# Side-chain replacements in a minibinder against YitI

Target, the bacterial N-acetyltransferase YitI: MNFIIKEANIEEVIKVRHIVMWPKKSIEFVKIPCDSNGKHYGVYIGNKIVSVISIFIKNEELQFRKFATLNEYQGQGIGTKLLKYIFEIALENNIKRIWCNARKDKSKFYTKFGMKNTDETFKKAGINYVIMEKIIRD

Starting binder, 94 residues: VDLSDAEALKSFSLDSLRRILRYLITRDSSSRRTLFYVGDRVYVMRRRGDGSISFEFSYSSGGGESSRDISIDEFLNSLSADELITLIRSLVPR

Predicted structure:
């Protein structure tokens, strides 16, 4: 399979978020207020973007959000390669900590990258979340 | 011609496809890091602050991974016509 991982424009990213995460909500529901300050990345197969992620860096910490892969492309290692790409970006930017708000039922996926649960949990829209993190350096 | 259209790109010579991909790569100034997965081959393209571009080629050999720096010409020459077309379509701006 031939594909590219690179920076993506926000309009393409929003469409994938909508289709995968909240197809029954409006487009406005999948936008994040800080999107203009973030960096957005995707996996491109031909002229189609099939997996997306957004990152936000401050205080030498990297948060990733809205990690979504189109249903027909799941289970093929595409999301794994995209998240690995984000970890490489973190190393290149001297990031001390990578973290995310993980859905509790999906948290096992992130443990394969060395992310661990923190004590912080919350609910949003009936879904349980745990904050997961990886400490790269102190 | 529409660079996102695979049928249109099939009419181009190998050298023309290489020139098109080179143009798209050198024009795109927004990405500091781009990964190209081509079969079991992985290329990492980096764009530096002065605009220069470098490539790193990675491959598996036996039980380990190896990598080496390559030129943009080596990268382009390593690609078949079909591989070039796929990458061109992925890089067309939207």
């Amino acid at each position: 399979m031939n594909f590219i991982i690179k920076e993506a424009n926000i309009e393409e990213v929003i469409k994938v978020r909508h289709i995968v995460m909240w197809p029954k909500k409006s487009i406005e529901f999948v936008k994040i207020p800080c999107d203009s300050n973030g960096k957005h990345y995707g996996v491109y197969i031909g002229n189609k973007i099939v997996s997306v992620i957004s990152i936000f860096i401050k205080n030498e910490e990297l948060q990733f959000r809205k990690f979504a892969t189109l249903n027909e492309y799941q289970g093929q290692g595409i999301g794994t390669k995209l998240l690995k790409y984000i970890f490489e970006i973190a190393l290149e930017n001297n990031i001390k900590r990578i973290w995310c708000n993980a859905r509790k039922d999906k948290s096992k996926f992130y443990t394969k990258f060395g992310m661990k649960n923190t004590d912080e949990t919350f609910k949003k829209a009936g879904i349980n979340y745990v904050i997961m993190e990886k400490i790269i350096r102190d | 011609v529409d660079l996102s259209d695979a049928e249109a790109l099939k009419s181009f010579s190998l050298d023309s496809l290489r020139r098109i991909l080179r143009y798209l790569i050198t024009r795109d100034s927004s990405s500091r890091r781009t990964l190209f997965y081509v079969g079991d081959r992985v290329y990492v393209m980096r764009r530096r602050g002065d605009g220069s571009i470098s490539f790193e080629f990675s491959y598996s050999s036996g039980g380990g991974e190896s990598s080496r720096d390559i030129s943009i010409d080596e990268f382009l020459n390593s690609l078949s016509a079909d591989e070039l077309i796929t990458l061109i379509r992925s890089l067309v701006p939207r």

The site centers on the target's N-terminal strand, where the binder's first strand pairs with F3 and I5. On one side, the binder meets a target helix carrying K81, Y85, E88, I89 and E92. On the other, its last helix lies over target I4 and the loop at G46 and N47.

All structures and binding outcomes here are computed predictions, not measurements. Each variant is compared with the baseline, the best design up to that point, which changes only where stated.

## The paired strand and its flanks

A8->E/Y37->F/F57->L is predicted to be harmless. Binder positions 8 and 57 stay clear of the target. F37 keeps the tyrosine's backbone hydrogen bond to target F3 and its packing against F3, I5 and K81, suggesting that the hydroxyl is dispensable.

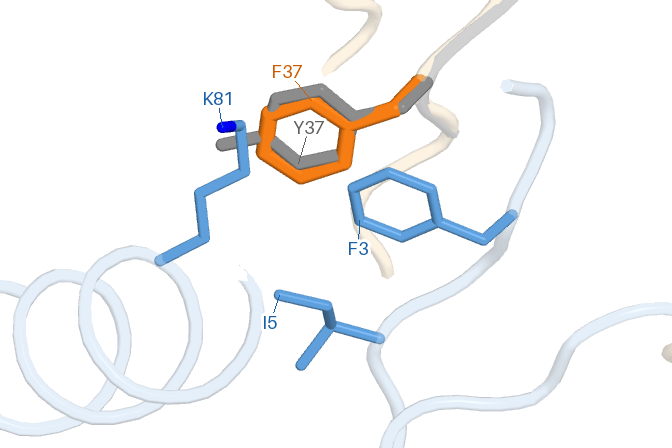
Y37->F beside target F3, I5 and K81, with the old side chain gray, the new one orange and target residues blue. Throughout, dashed lines are the polar contacts of just the one model drawn; the text follows the consensus of the predictions, so the two can differ.

R46->W/S90->D is predicted to be very harmful. W46 rests against target E92 but cannot form the arginine's salt bridge. D90 keeps the serine's contacts with target I4 and G46 and adds a hydrogen bond to the N47 backbone, but it places a charge beside a hydrophobic side chain. Either replacement could be responsible.

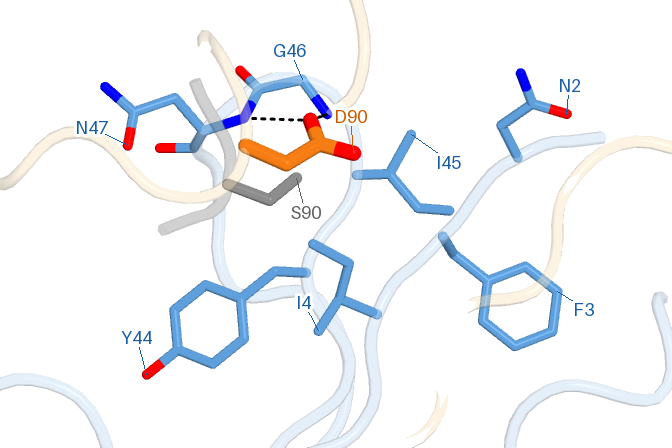
S90->D near target I4, G46 and N47.

R33->L alone is predicted to be helpful and becomes the baseline. The arginine lay along target Y85, E88 and E92, forming a salt bridge with the last. Leucine gives up E92, keeps the backbone hydrogen bond to Y85 and reaches I89, while binder R46 gains a salt bridge to E88. A compact hydrophobic side chain probably suits the Y85/I89 patch better.

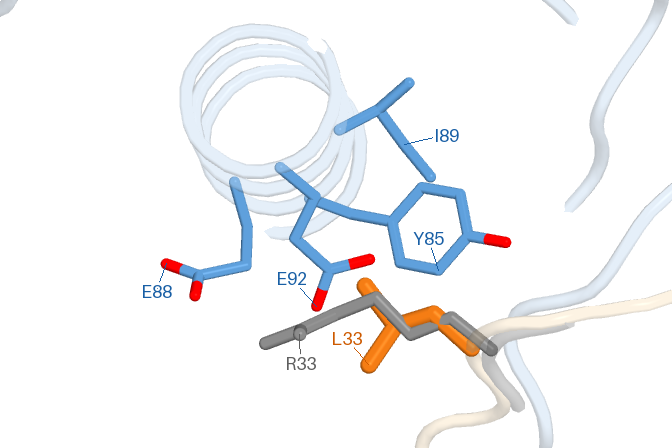
R33->L with target Y85, E88, I89 and E92.

For S30->R/L33->F/Y37->S, the predicted effect is strongly harmful. Binder S30 only brushed target E7, whereas R30 brings a positive charge close to target K6. F33 keeps the leucine's contacts, but the R46 salt bridge to target E88 disappears. S37 preserves strand pairing yet no longer reaches target I5 or K81. Repulsion and lost packing are both plausible causes.

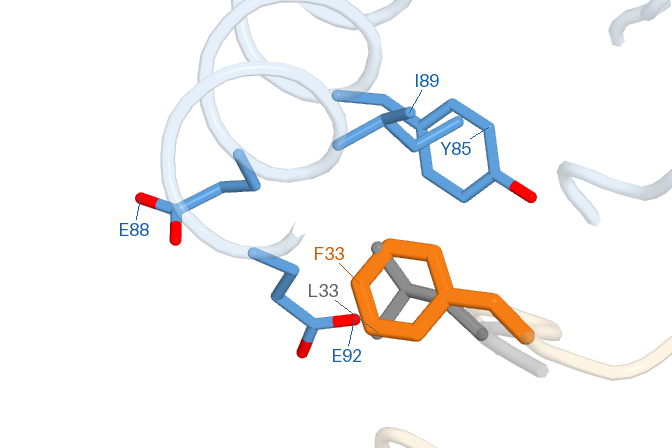
L33->F with target Y85, E88, I89 and E92.

## The last helix and neighboring strands

S90->E by itself is predicted to be very harmful. Glutamate still touches target I4 and hydrogen bonds to the G46 backbone, but the backbone-to-backbone bond with G46 is lost. Binder R89 also loses its hold on target G46 and N47. Together with the aspartate variant, this suggests that the snug site accommodates a small neutral side chain better than an acid.

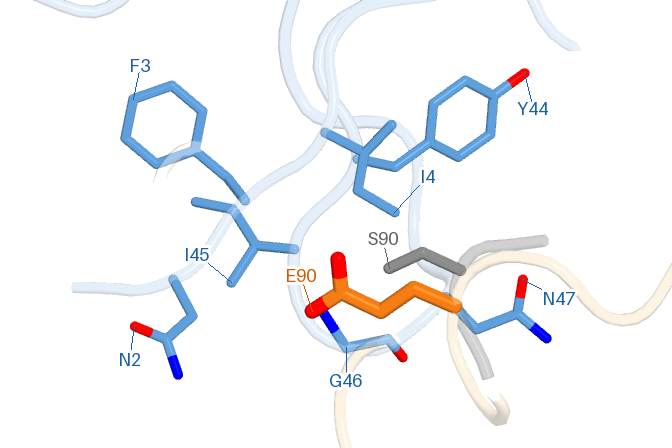
S90->E near target I4, G46 and N47.

The conservative set L87->I/R89->K/L91->V is predicted to be harmless. I87 still meets target I4, and K89 lies against target G46 and N47 without the arginine's hydrogen bond. The shorter V91 only grazes target I4 and K6, and binder L33 loses contact with E88. These modest losses appear tolerable.

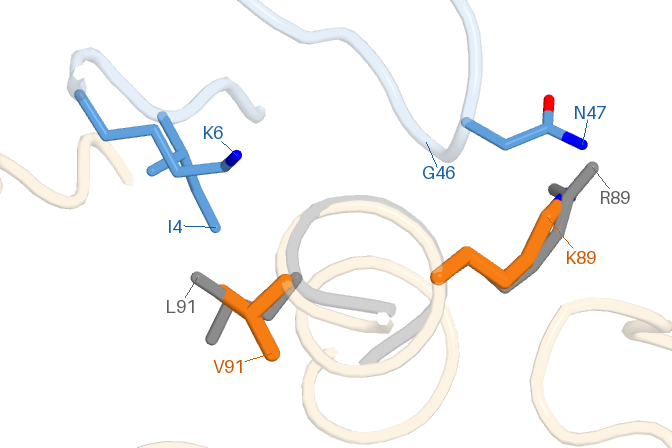
R89->K and L91->V with target I4, K6, G46 and N47.

F36->M/E83->Q/R89->Y is predicted to be severely harmful. M36 still contacts target I4, Q83 remains marginal at target N2, and Y89 keeps the arginine's contacts with the target loop. The visible loss is the backbone-to-backbone bond between binder S90 and target G46. A bulky ring at 89 may shift the helix, although the contacts explain little of so large an effect.

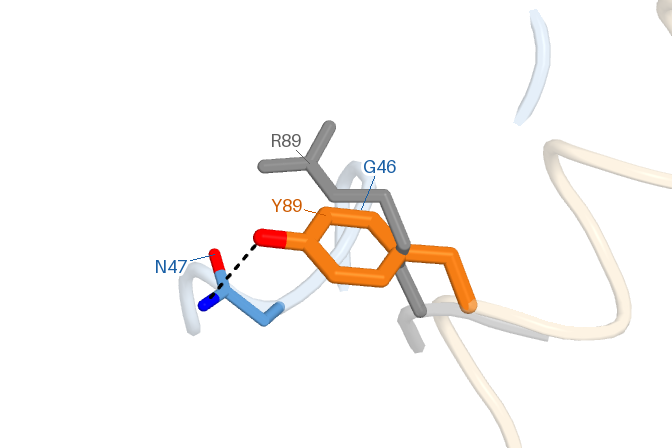
R89->Y beside target G46 and N47.

T34->I/V44->R/L87->N is predicted to be helpful, and all three replacements enter the baseline. I34 settles against target K6, which the threonine only skimmed. Binder V44 had no lasting contact, whereas R44 forms a salt bridge with target E88. N87 keeps the leucine's contact with target I4. The added packing and charge pairing are both reasonable explanations, but neither is isolated.

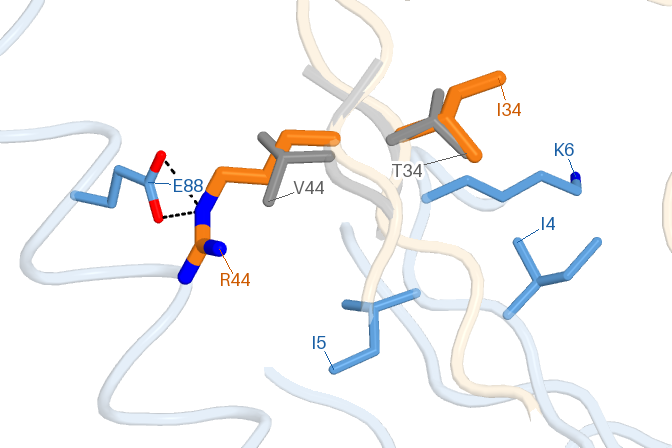
T34->I and V44->R with target I4, I5, K6 and E88.

## The first strand and the C-terminal tail

The prediction for Y37->H/E83->Y/R94->A is harmful. H37 retains the tyrosine's contacts, and Y83 makes fuller contact with target N2. A94 gives up the arginine's salt bridge to target E12 and its contacts with Y44 and N47, while binder S90 loses its backbone-to-backbone bond to G46. The cost could come from these losses or from a more polar ring beside target F3 and I5.

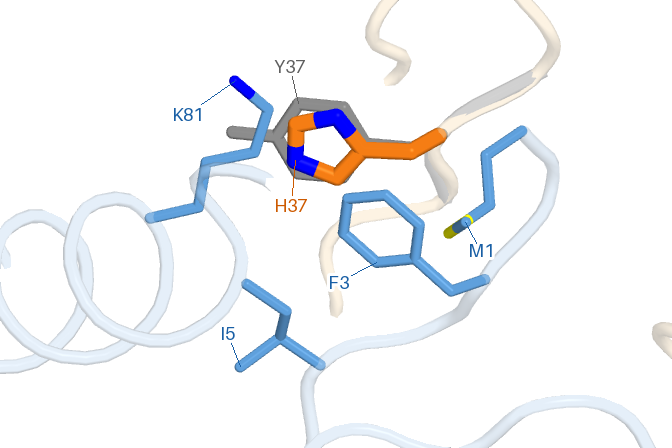
Y37->H with target M1, F3, I5 and K81.

L35->M/F36->R/R89->A is predicted to be very harmful. M35 keeps its backbone bond to target I5, but both it and binder Y37 lose their packing against that residue. R36 puts a charge where phenylalanine covered target I4. A89 no longer reaches target N47, and binder S90 loses its hydrogen bonds to G46. Both the strand and the helix seem to fit less well.

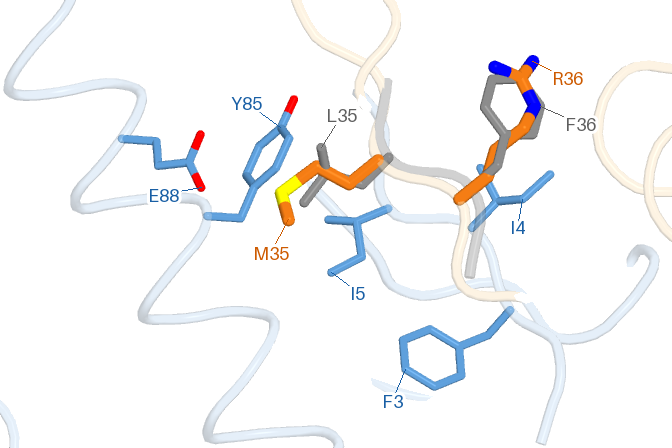
L35->M and F36->R with target F3, I4, I5, Y85 and E88.

The single replacement R94->M is predicted to be harmless. Methionine drops the salt bridge to target E12, the packing against Y44 and the hydrogen bond to N47, leaving only glancing contacts. The terminal arginine therefore appears to contribute little in this baseline, perhaps because exposed charge pairs compete with water. This also makes R94->A a less convincing cause of the earlier decline.

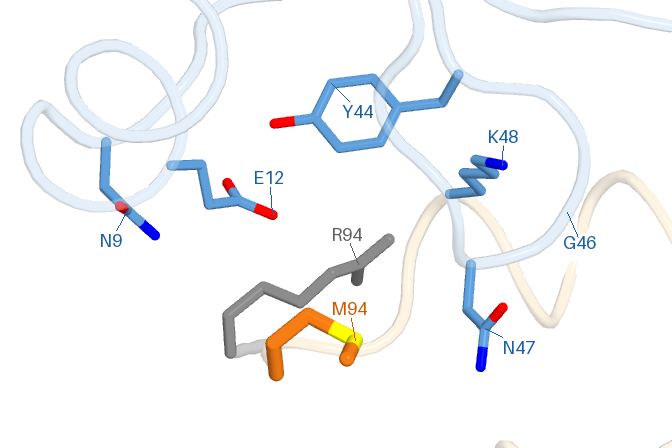
R94->M near target N9, E12, Y44 and N47.

L35->V/Y37->F also comes out harmless in the prediction. V35 retains strand pairing and contact with target Y85 but loses packing against I5. F37 preserves the tyrosine's contacts, including I5. New contacts from binder I34 to target I4 and from binder R44 to target E88 may offset the smaller side chain.

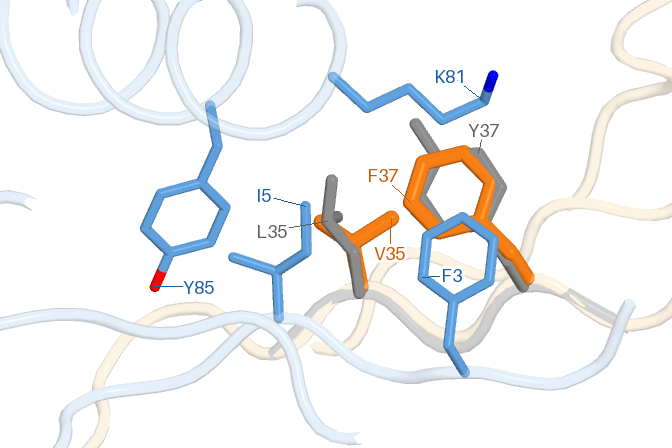
L35->V and Y37->F with target F3, I5, K81 and Y85.

I34->Y/L91->W is predicted to be highly harmful. Y34 still lies against target K6, while W91 keeps target I4 but loses K6. The backbone-to-backbone bond from binder S90 to target G46 breaks, as does the salt bridge from binder R94 to target E12. Two large rings in the same region probably crowd the last helix out of position.

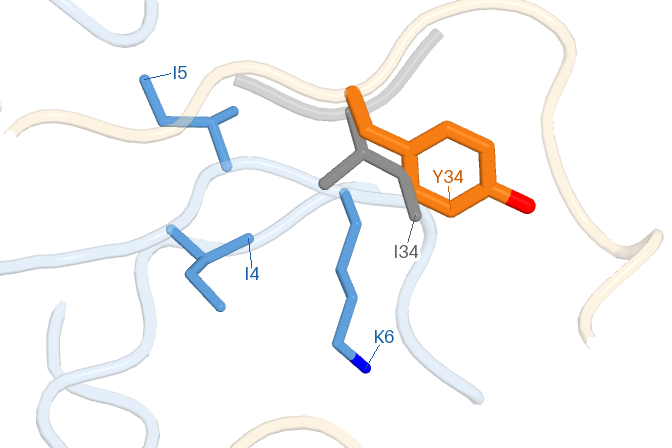
I34->Y with target I4, I5 and K6.

## Around the target helix

R46->H/R94->N is predicted to be harmful. H46 trades the salt bridges to target E88 and E92 for a hydrogen bond to E92, and N94 is left with only slight contact with target E12 and N47. Since methionine is tolerated at 94, the lost charge at binder position 46 is the likelier cause.

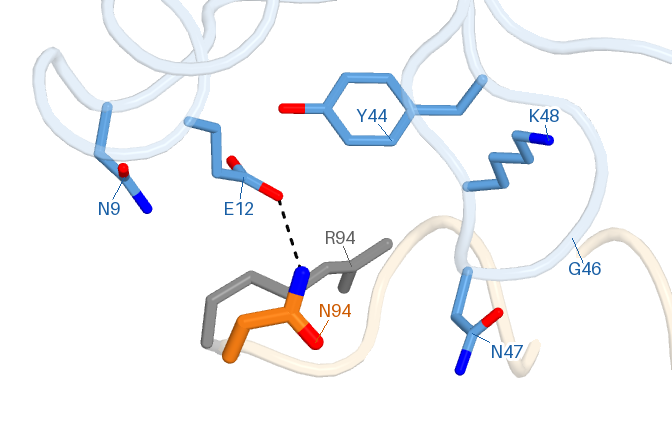
R94->N near target N9, E12, Y44 and N47.

With L33->G/F36->Y/R94->L, the predicted result is very harmful. G33 keeps the backbone bond to target Y85 but has no side chain to cover Y85, E88 and I89. Binder R32 takes up contacts with I89 and E92, while R46 loses its salt bridges. Y36 still meets target I4, and L94 retains only target N47. The emptied hydrophobic patch probably accounts for part of the decline.

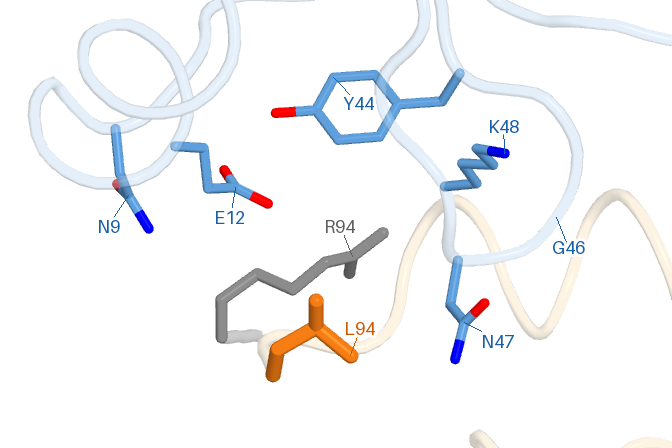
R94->L near target N9, E12, Y44 and N47.

L33->G/E83->D is predicted to be harmful, though less severely. D83 gains a hydrogen bond to target N2, and glycine again removes the leucine's packing. Binder R32 now contacts target Y85, E88 and I89, but R46 loses E88 and Y37 loses I5. A neighboring arginine seems an incomplete substitute for leucine at 33.

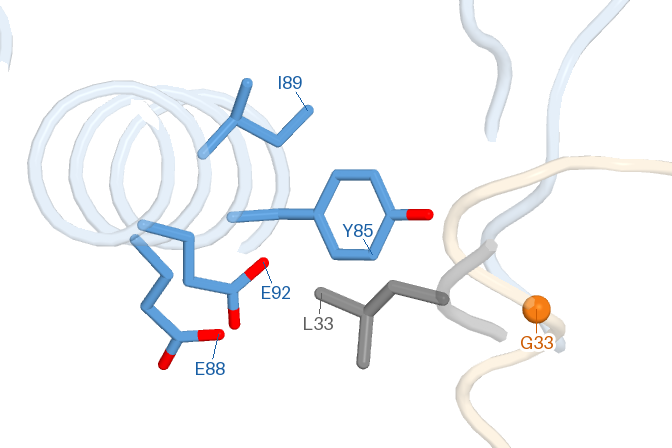
L33->G with target Y85, E88, I89 and E92.

## The flanking loops and strand center

Y37->F/P93->A is predicted to be helpful and is carried forward as the baseline. F37 again preserves the tyrosine's contacts. The proline had no persistent target contact, whereas A93 nestles against target Y44 and N47 and hydrogen bonds to K6 through its backbone. Binder R94 gains backbone bonds to target N9 and Y44, although it loses its bond to N47 and L91 loses K6. Removing proline frees a backbone NH and may let the tail settle. With Y37->F appearing in harmless variants, P93->A is the likelier source of the gain, but it is not tested alone.

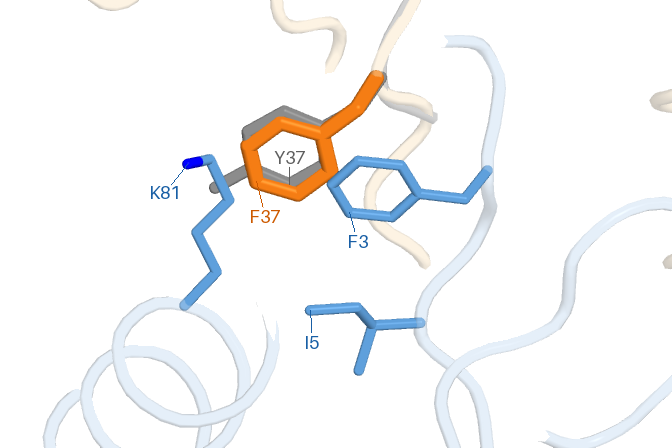
Y37->F with target F3, I5 and K81.

L35->W/N87->Q is predicted to be harmful. W35 keeps target I5 and Y85 and extends to K84 and E88, while Q87 loosens contact with target I4. New backbone bonds form to target N2 and K6, but binder I34 loses K6, R44 loses its salt bridge to E88, and R46 loses its bridge to E92. The large indole may disturb these neighbors.

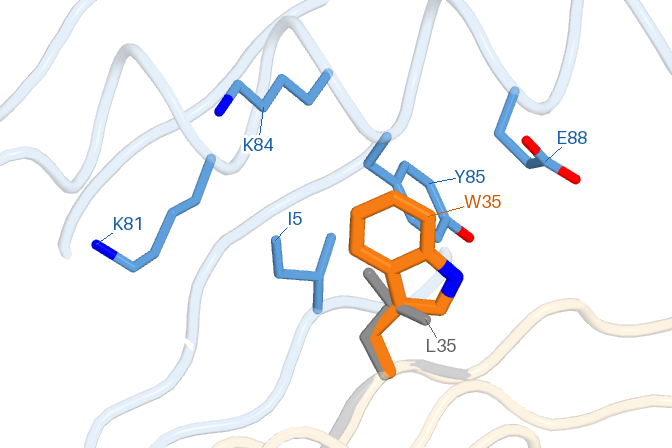
L35->W with target I5, K81, K84, Y85 and E88.

S31->N is predicted to be harmless. Asparagine hydrogen bonds to the backbone of target E7, which serine only grazed, while binder E83 loses a backbone bond to target N2. This peripheral exchange appears to matter little.

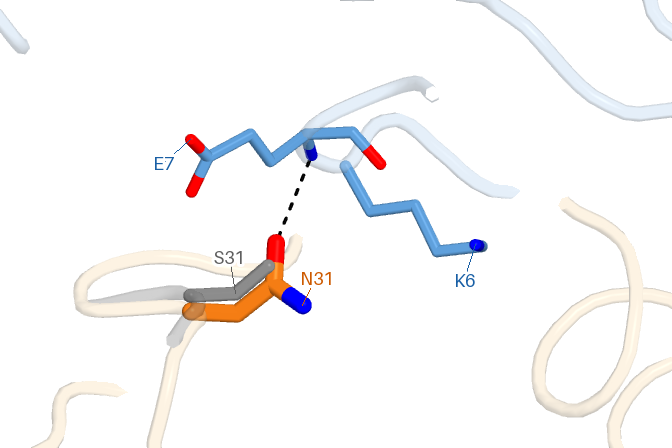
S31->N beside target K6 and E7.

## What the target favors

The best design carries R33->L/T34->I/Y37->F/V44->R/L87->N/P93->A. It has a confidently modeled interface and is predicted to bind far better than the starting binder.

Final binder: VDLSDAEALKSFSLDSLRRILRYLITRDSSSRLILFFVGDRVYRMRRRGDGSISFEFSYSSGGGESSRDISIDEFLNSLSADELITNIRSLVAR

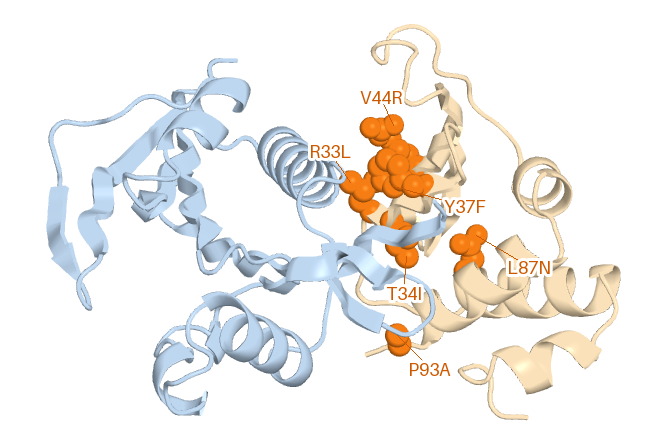
The final complex, with the target pale blue, the binder pale orange and side chains that differ from the start shown as orange spheres.

The predictions favor a binder strand that pairs with target F3 and I5 and presents hydrophobic side chains on both faces. Leucine at binder position 33 covers target Y85 and I89, leucine or valine fits at 35, and phenylalanine or tyrosine at 37 spans target F3, I5 and K81. On the opposite face, isoleucine at 34 meets target K6 and phenylalanine at 36 covers I4. Every variant that changes 36 fares badly, although none isolates it.

Around this core, the models favor arginines at binder positions 44 and 46 facing target E88 and E92. In the last helix, they favor serine at 90 against the target G46 backbone and arginine or lysine at 89. Alanine at 93 appears to help the tail lie against the target, while positions 31 and 94 allow some variation.

The clearest thing to avoid is an acidic side chain at binder position 90. Combined replacements also argue against glycine at 33, small or more polar residues at 37, loss of the charge at 46, added positive charge near target K6, and bulky rings at 34, 35, 89 or 91.